# Designing a helical minibinder against an ArsR-family regulator from Marinospirillum

The target is a DNA-binding transcriptional regulator of the ArsR family, and the site poses a mixed chemical problem. Arginines (Arg61, Arg62, Arg69 and Arg70) give it strong positive charge, glutamines (Gln49, Gln50, Gln55, Gln73 and Gln74) make much of it polar, and only small apolar areas, such as Pro51 and Val75, offer a greasy foothold. A binder has to answer all three with one surface.

Structures and outcomes alike were computed, not measured: each design was judged on a predicted complex and how favorable its interface looked.

Target sequence: MNLEKMRSQAKEASCFLQACAHQSRLMLLCQLIQEEMNVGQLEERLGIQQPSLSQQLGVLRRQGLISGRRSGQQVYYRVSDSRAKSLVENLYQIFCEEKVNNG

The starting binder was a 73-residue minibinder that met the site with two helices. In its predicted complex, Glu12 and Asp64 faced the target's arginines, while Leu58 and Leu61 lay against the strands around target Val75.

Starting binder sequence: MSELEKLIEKAEQIQEQFNEIFDKLKKEVRKMGDSPEAKKILKKLKKEQRKVNDQFALLILKLDEAKKEEEKQ

Here is the predicted structure of the unmutated complex.
Amino acid sequence: MNLEKMRSQAKEASCFLQACAHQSRLMLLCQLIQEEMNVGQLEERLGIQQPSLSQQLGVLRRQGLISGRRSGQQVYYRVSDSRAKSLVENLYQIFCEEKVNNG
Amino acid sequence: MSELEKLIEKAEQIQEQFNEIFDKLKKEVRKMGDSPEAKKILKKLKKEQRKVNDQFALLILKLDEAKKEEEKQ
């Protein structure tokens, strides 16, 4: 294993983790895994207001974690990175579903 | 950085400026109280803000698609 390959892999993993390590971005990813949504739907569903909502979507887009498609006059987003999908699905199971059973 | 990514960044900056203006306007309307007229104005401001953000999302999507196509060449 050469040092340059290890350094490159560590940089890629760090950038990925940094893109996911934000409360609003985790909420966005969690929602977009379940259903494609446009900006208005995300704002209503999650309560994330502008300009933060567009800024957070931009971070996810630049990192390749989400993709958009046009539908009429709106853009619908989806998760497009399998690592982000896997991470968020595990976090969702750990934090969101098991707590209901402890009541 | 490509010229298209620079255009995307400028579009995002302008979008942020519009959202700041909308947020200031909504804040001023809330200072006027909870009258039916104030609520109607606030609802219209929220609707217009969403339209602007939809338009920027479409522009950014088109620019991003053009950037990806240029990178294939």

## 1. P36K, N53A and L58V

This design came out far behind the starting binder in the prediction, so the start remained the best design so far. Pro36 had no steady contact with the target. Asn53 had rested against target Gln50, and Leu58 against target Arg70, Gln73 and Val75. The model gave no trustworthy placement for the new side chains. Valine and alanine are both smaller than what they replaced, which may have cost contact, but the three effects cannot be separated.

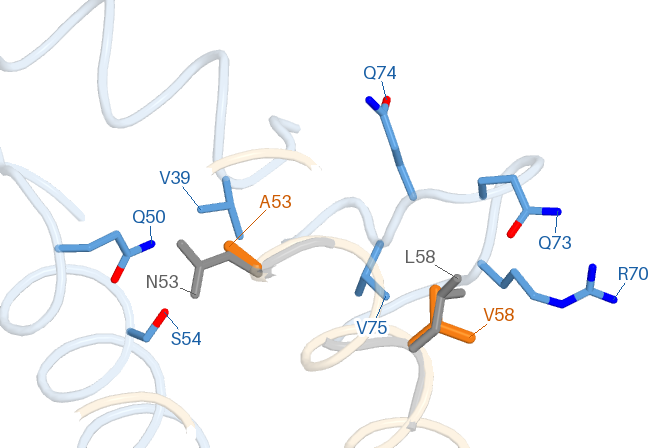
Close-up of L58V and N53A laid onto the earlier design's pose, with old side chains gray, new ones orange, and target residues including Gln50, Arg70, Gln73 and Val75 blue. Only one of the repeated predictions is pictured each time, with dashes for its possible hydrogen bonds; only those that persist from model to model count as bonds in the text.

## 2. Q15D, R50M and L61F

Predicted binding was essentially unchanged, and the replacements were not carried forward. Asp15 only grazed target Ser54, where Gln15 had formed a hydrogen bond. Met50 lay against target Gly40, whereas Arg50 had hovered near target Glu43 and Glu44. Phe61 kept all of Leu61's neighbors: target Gly68, Arg69, Arg70 and Val75. Both side chains are apolar, which probably explains why that contact survived.

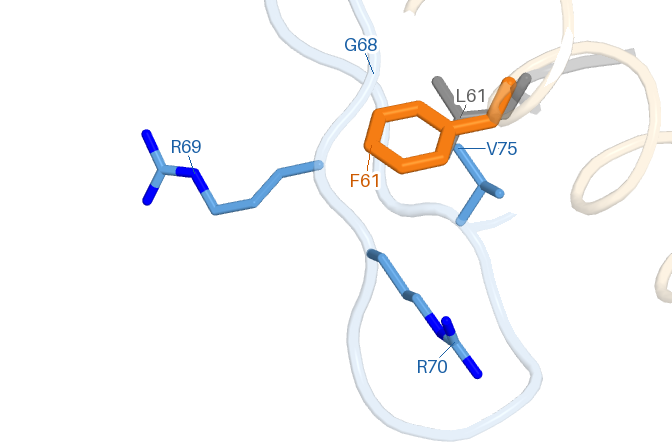
Close-up of L61F beside target Gly68, Arg69, Arg70 and Val75.

## 3. I8E, N53L and L58H

The calculation strongly disfavored this design, and the best design so far stayed in place. Ile8 had come only loosely near target Arg61. Asn53 had sat against target Gln50, and Leu58 had covered target Arg70, Gln73 and Val75. No reliable new contacts could be read from the model. Histidine is more polar than leucine, so it may have suited the Val75 side of the site less well, though the other two replacements could also have contributed.

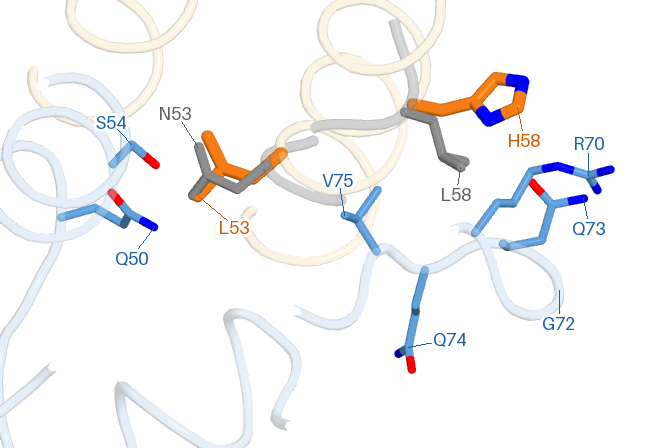
Close-up of L58H and N53L laid onto the earlier design's pose, near target Gln50, Arg70, Gln73 and Val75.

## 4. L58I, L61D and K67E

The modelled interaction became much weaker, and nothing was kept. Leu58 and Leu61 had together covered target Val75 and its neighbors, while Lys67 had stood close to target Arg61, a pairing of like charges. K67E removed that clash on paper, yet the model could not place the binder with confidence. One plausible cost was L61D, which put a charge where an apolar side chain had rested on Val75.

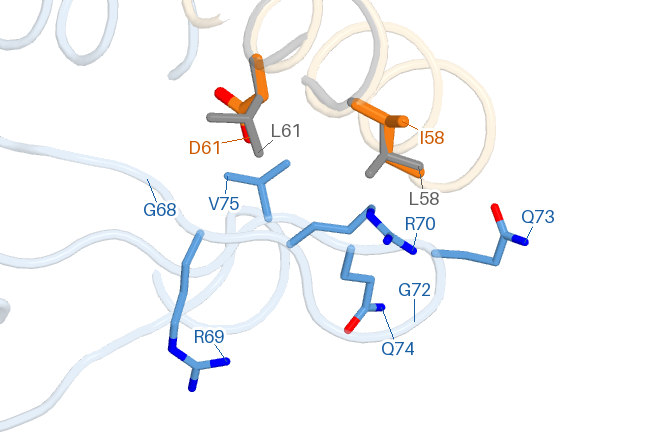
Close-up of L58I and L61D laid onto the earlier design's pose, near target Arg69, Arg70, Gln73 and Val75.

## 5. R50Q, A57G and L61M

This combination was predicted to be very harmful, leaving the best design so far as it was. Arg50 had been only loosely placed near target Glu43 and Glu44, Ala57 had touched target Val75, and Leu61 had lain across target Gly68, Arg69, Arg70 and Val75. With no dependable pose, the new contacts are unknown. Methionine is apolar like leucine, so polarity does not explain the result at position 61.

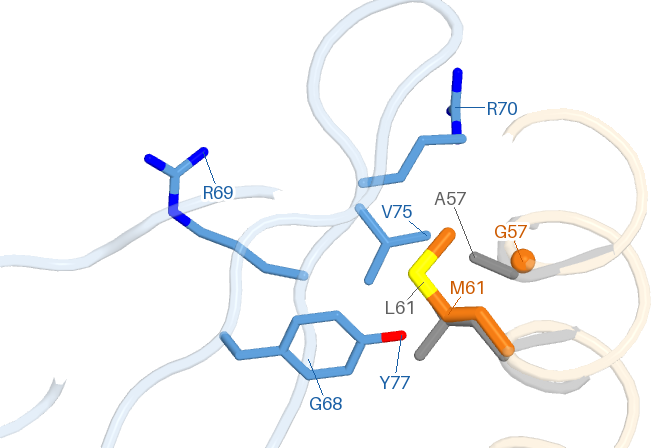
Close-up of L61M and A57G laid onto the earlier design's pose, near target Arg69, Arg70, Val75 and Tyr77.

## 6. Q15D, E20S and Q49F

Here predicted binding was greatly improved, and all three replacements were carried into a new best design so far. Gln49 had only skimmed target Gln50, whereas Phe49 lay against both Gln50 and Pro51. The binder's Phe22 also came to rest on those two residues. In exchange, Gln15's hydrogen bond to target Ser54 was lost, and neither Asp15 nor Ser20 made steady contact. A larger apolar surface beside Pro51 is a likely contributor, though the three replacements were not tested apart.

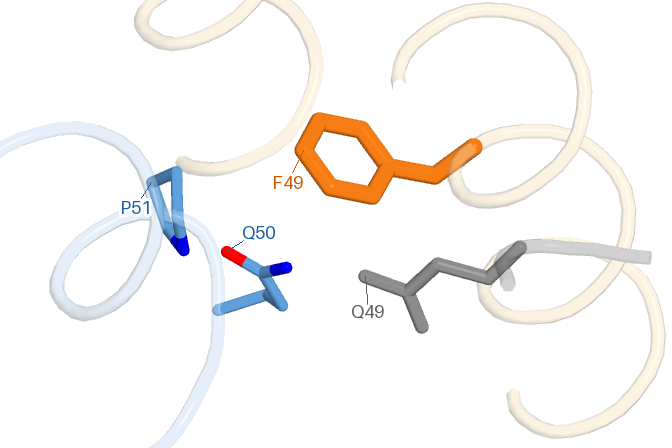
Close-up of Q49F beside target Gln50 and Pro51.

## 7. N19L and K31A

This design came out ahead in the prediction and became the best design so far. Asn19 had touched target Pro51. Leu19 reached Pro51, Ser54 and Gln55, probably because an apolar side chain suits the proline better. Position 31 had no steady target contact before or after. Elsewhere, Glu16 gained a salt bridge with target Arg62, while Asp64 lost its own with Arg61 and Phe49 drew away from Pro51.

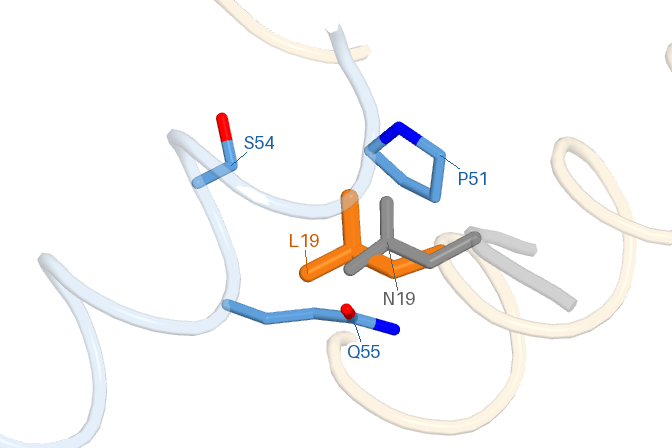
Close-up of N19L beside target Pro51, Ser54 and Gln55.

## 8. D23S, F49Q and D54N

Predicted binding was reduced, and the best design so far was kept. The binder shifted in its modelled pose. Ser23 formed a hydrogen bond to the backbone of target Gln50, where Asp23 had lain against Pro51. Gln49 still touched Gln50, as Phe49 had. Asn54 made only loose contact with target Gln73 and Gln74, replacing Asp54's hydrogen bond to Gln74. Glu16's salt bridge with Arg62 also disappeared. With the whole pose moving, no single replacement can be blamed.

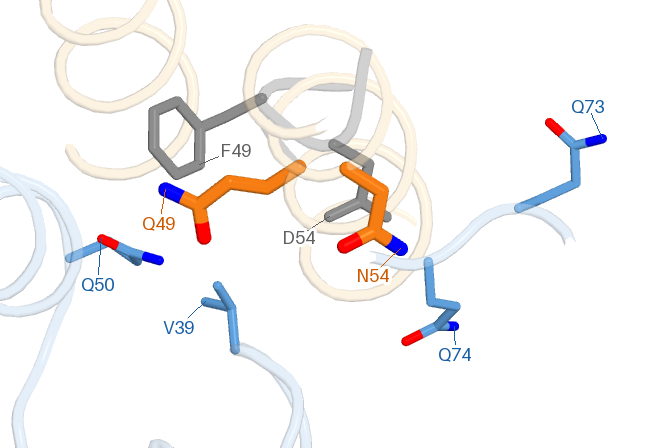
Close-up of D54N and F49Q near target Val39, Gln50, Gln73 and Gln74.

## 9. F49Q and L61H

The calculation disfavored this pair by a wide margin, and neither was kept. Phe49 had rested on target Gln50, and Leu61 on target Gly68, Arg69, Arg70 and Val75. The model offered no dependable view of their successors. Both replacements exchanged an apolar side chain for a more polar one, which may have weakened the binder's grip at two places at once.

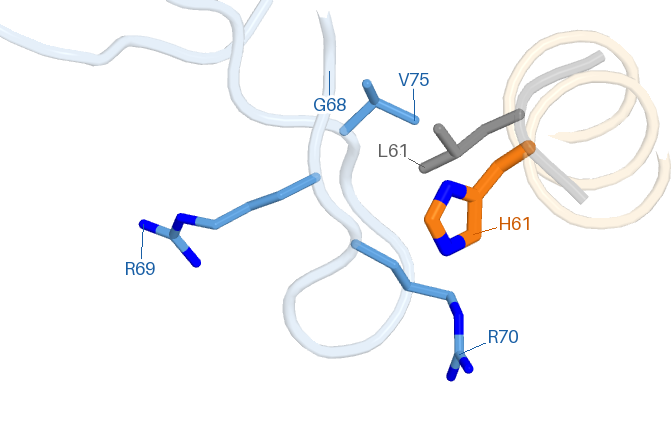
Close-up of L61H laid onto the earlier design's pose, near target Gly68, Arg69, Arg70 and Val75.

## 10. D23W, K26L and A57T

This design was predicted to be much weaker, and the best design so far did not change. That was despite several new contacts: Trp23 reached target Pro51 and Ser52 and hydrogen-bonded to Gln55, Leu26 lay on Pro51, and Thr57 touched Arg61 as well as Val75. The losses included Lys26's hydrogen bond to the backbone of target Gln50 and Asp54's to Gln74. The contacts alone do not explain so large a drop.

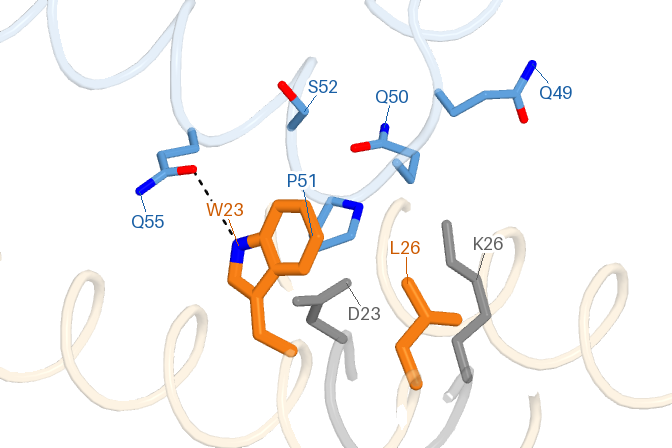
Close-up of D23W and K26L near target Gln50, Pro51, Ser52 and Gln55.

## 11. S20N, N53H and D54L

The modelled interaction weakened greatly, so these replacements were dropped. Asn20 only brushed target Pro51 and Gln55. His53 kept Asn53's hydrogen bond to target Ser54 and added contact with Val39. Leu54 lay against target Gln73 and Gln74, but Asp54's hydrogen bond to Gln74 was gone. Leucine's side chain cannot hydrogen-bond, a possible disadvantage beside two glutamines.

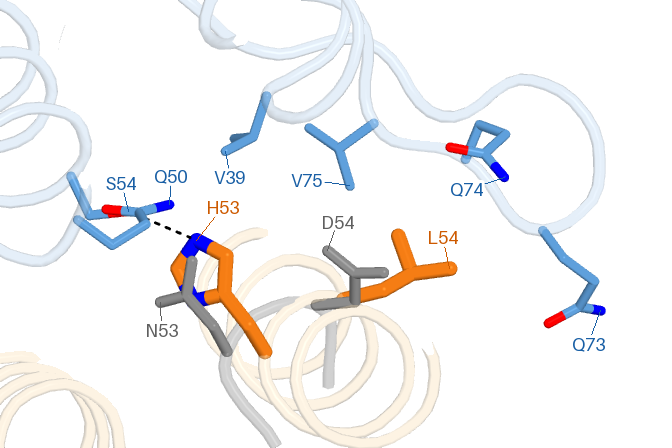
Close-up of D54L and N53H near target Val39, Ser54, Gln73 and Gln74.

## 12. L19M, F22Y and Q55N

This design fell far behind in the prediction, and the best design so far stood. Met19 touched target Gln50 and Pro51 but gave up Leu19's contacts with Ser54 and Gln55. Tyr22 had no steady target contact, whereas Phe22 had covered Gln50 and Pro51. The binder's own residue 55 stayed loosely near target Gln73 throughout. The lost apolar cover over Pro51 may have mattered, and tyrosine's added polarity could have played a part.

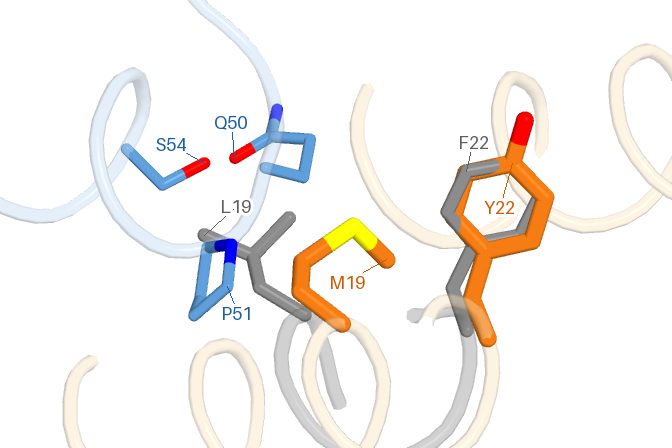
Close-up of L19M and F22Y, with the old binder laid onto the new pose, near target Gln50, Pro51 and Ser54.

## 13. E16Q, D54N and K62D

The calculation favored this design, and its three replacements entered a new best design so far. Lys62 had sat loosely near target Arg70, and Asp62 formed a salt bridge with it. Asn54 hydrogen-bonded to the backbone of target Gln73, in place of Asp54's bond to Gln74. Gln16 lost Glu16's salt bridge with Arg62, and Glu12 lost its own there too, but Asp64 regained one with Arg61. Exchanging like charges for opposite ones at position 62 probably helped, although it was not tested alone.

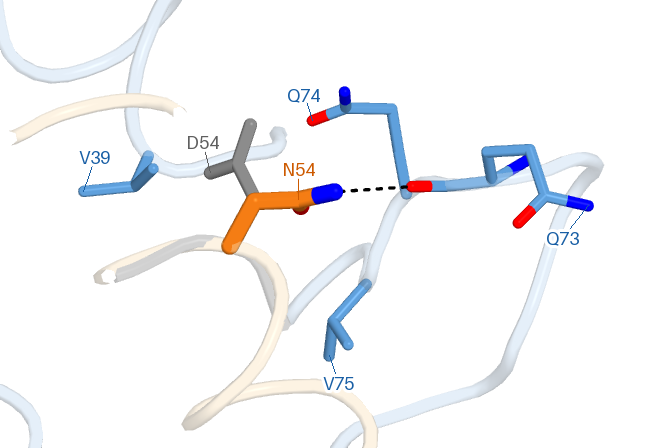
Close-up of D54N near target Val39, Gln73, Gln74 and Val75.

## 14. E12S and K26A

Predicted binding was sharply reduced, and neither replacement was retained. Glu12 had held a salt bridge with target Arg61 and lain against Arg62. Ser12 kept only a hydrogen bond to Arg61. Ala26 made no steady contact, so Lys26's hydrogen bond to the backbone of target Gln50 was lost. Serine carries no charge to match the arginines, which is a likely part of the cost.

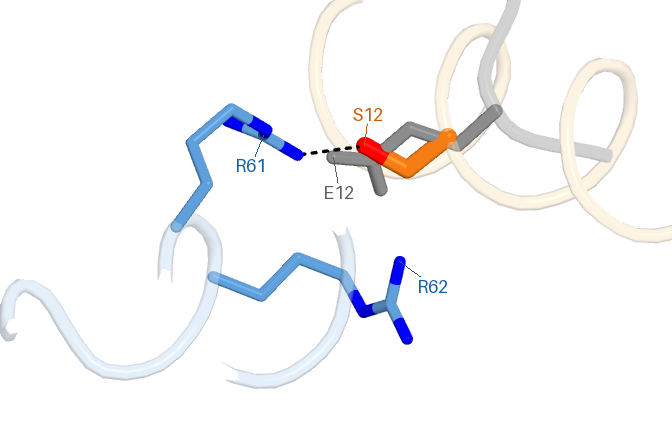
Close-up of E12S beside target Arg61 and Arg62.

## 15. E12Q, L19Y and F49W

This design was predicted to be very harmful and was not carried forward. Gln12 only brushed target Ser54, Gly58 and Arg61, without Glu12's salt bridge. Tyr19 hydrogen-bonded to the backbone of target Gln50 but no longer reached Ser54 or Gln55. Trp49 kept its place on Gln50. Phe22 lost both Gln50 and Pro51. Glu5 and Glu9 formed new salt bridges with Arg61 and Arg62, yet these did not rescue the prediction.

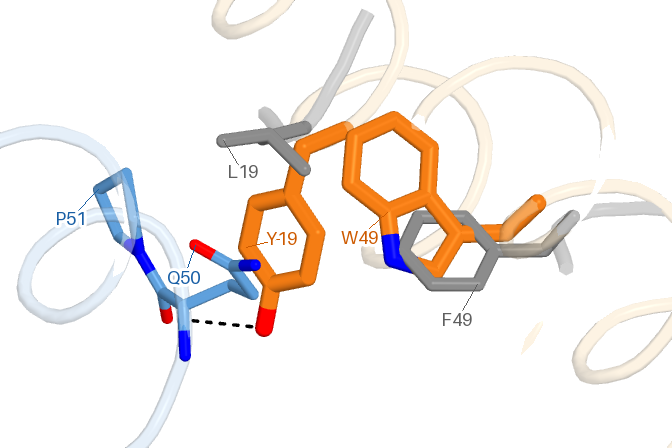
Close-up of L19Y and F49W, with the old binder laid onto the new pose, near target Gln50 and Pro51.

## 16. F22L and E65R

The pair came out far behind, and the best design so far was unchanged. Leu22 had no steady target contact, where Phe22 had covered target Gln50 and Pro51. Arg65 hovered near target Gly68, Arg69 and Arg70, so it brought positive charge towards a positive patch. Either the smaller side chain or the added charge could have contributed. Leu19 also lost Ser54 and Gln55.

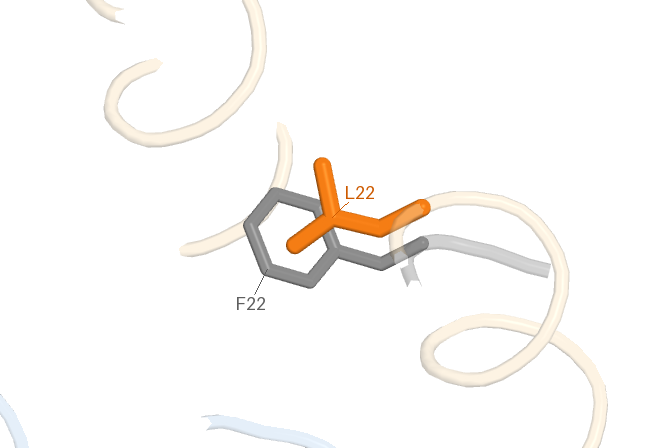
Close-up of F22L, with the old binder laid onto the new pose and no target residue close enough to be drawn.

## 17. F49Q and N53A

The modelled interaction became weaker, though not drastically, and the replacements were set aside. Gln49 still lay against target Gln50. Ala53 touched target Val39 but lost Asn53's hydrogen bond to Ser54, as alanine's side chain cannot form one. Gln16 gained contacts with Pro51 and Gln55, while Leu19 lost Ser54 and Gln55.

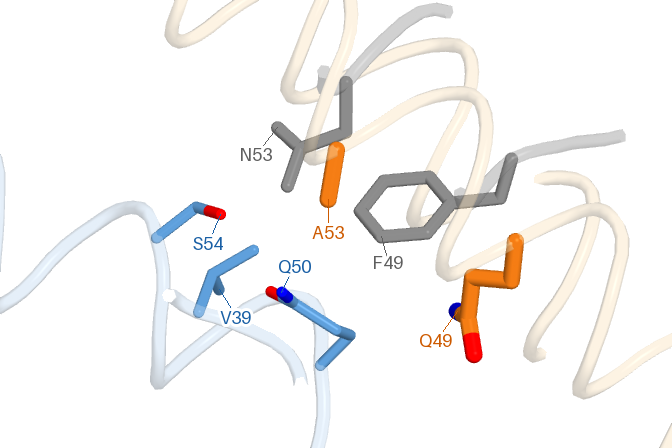
Close-up of N53A and F49Q near target Val39, Gln50 and Ser54.

## 18. E12K, Q16N and K26L

The calculation strongly disfavored this design, so it was not adopted. Lys12 only grazed target Arg62, replacing Glu12's salt bridge with Arg61 and its contact with Arg62. A positive side chain facing arginines probably met repulsion. Asn16 stayed as loosely placed as Gln16. Leu26 skimmed target Gln50 and Pro51 without Lys26's hydrogen bond.

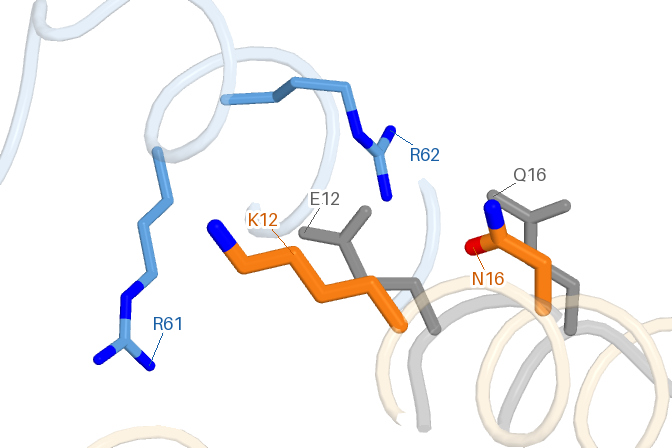
Close-up of E12K and Q16N near target Arg61 and Arg62.

## The overall best design

The design from section 13 remained the overall best, with predicted binding far improved over the start and a confidently modelled interface. It carried Q15D, E16Q, N19L, E20S, K31A, Q49F, D54N and K62D.

Final binder sequence: MSELEKLIEKAEQIDQQFLSIFDKLKKEVRAMGDSPEAKKILKKLKKEFRKVNNQFALLILDLDEAKKEEEKQ

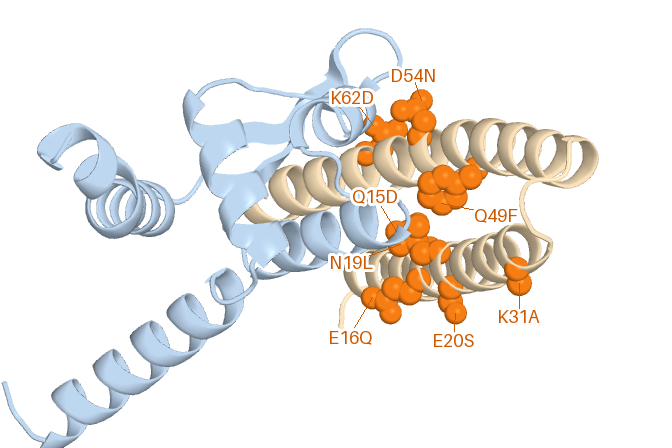
The whole final complex, with the target pale blue, the binder pale orange, and the side chains that differ from the start shown as orange spheres.

## What this target wants from a binder

The predictions favor acids facing the arginines: Glu12 towards target Arg61 and Arg62, Asp62 towards Arg70, and Asp64 towards Arg61. Serine, glutamine and lysine at position 12 all appeared in much weaker designs, always alongside other replacements.

Around target Gln50 and Pro51, they favor apolar side chains: Leu19, Phe22 and Phe49. Tyrosine and leucine at position 22 both lost steady contact. Glutamine at 49 appeared only in weaker designs, but never alone.

Against target Val75, Ala57, Leu58 and Leu61 are the safest choices. Phenylalanine at 61 was tolerated, while other replacements at these three positions came only in weaker combinations. At the polar edges, the predictions favor keeping Asn53 by Ser54, Lys26 by the backbone of Gln50, and a hydrogen-bonding residue at 54. Asn54 itself occurred in both a stronger and a weaker design.

What to avoid is new positive charge near the arginines and loss of apolar cover over Pro51 or Val75. Extra contacts or salt bridges elsewhere did not reliably make up for such changes.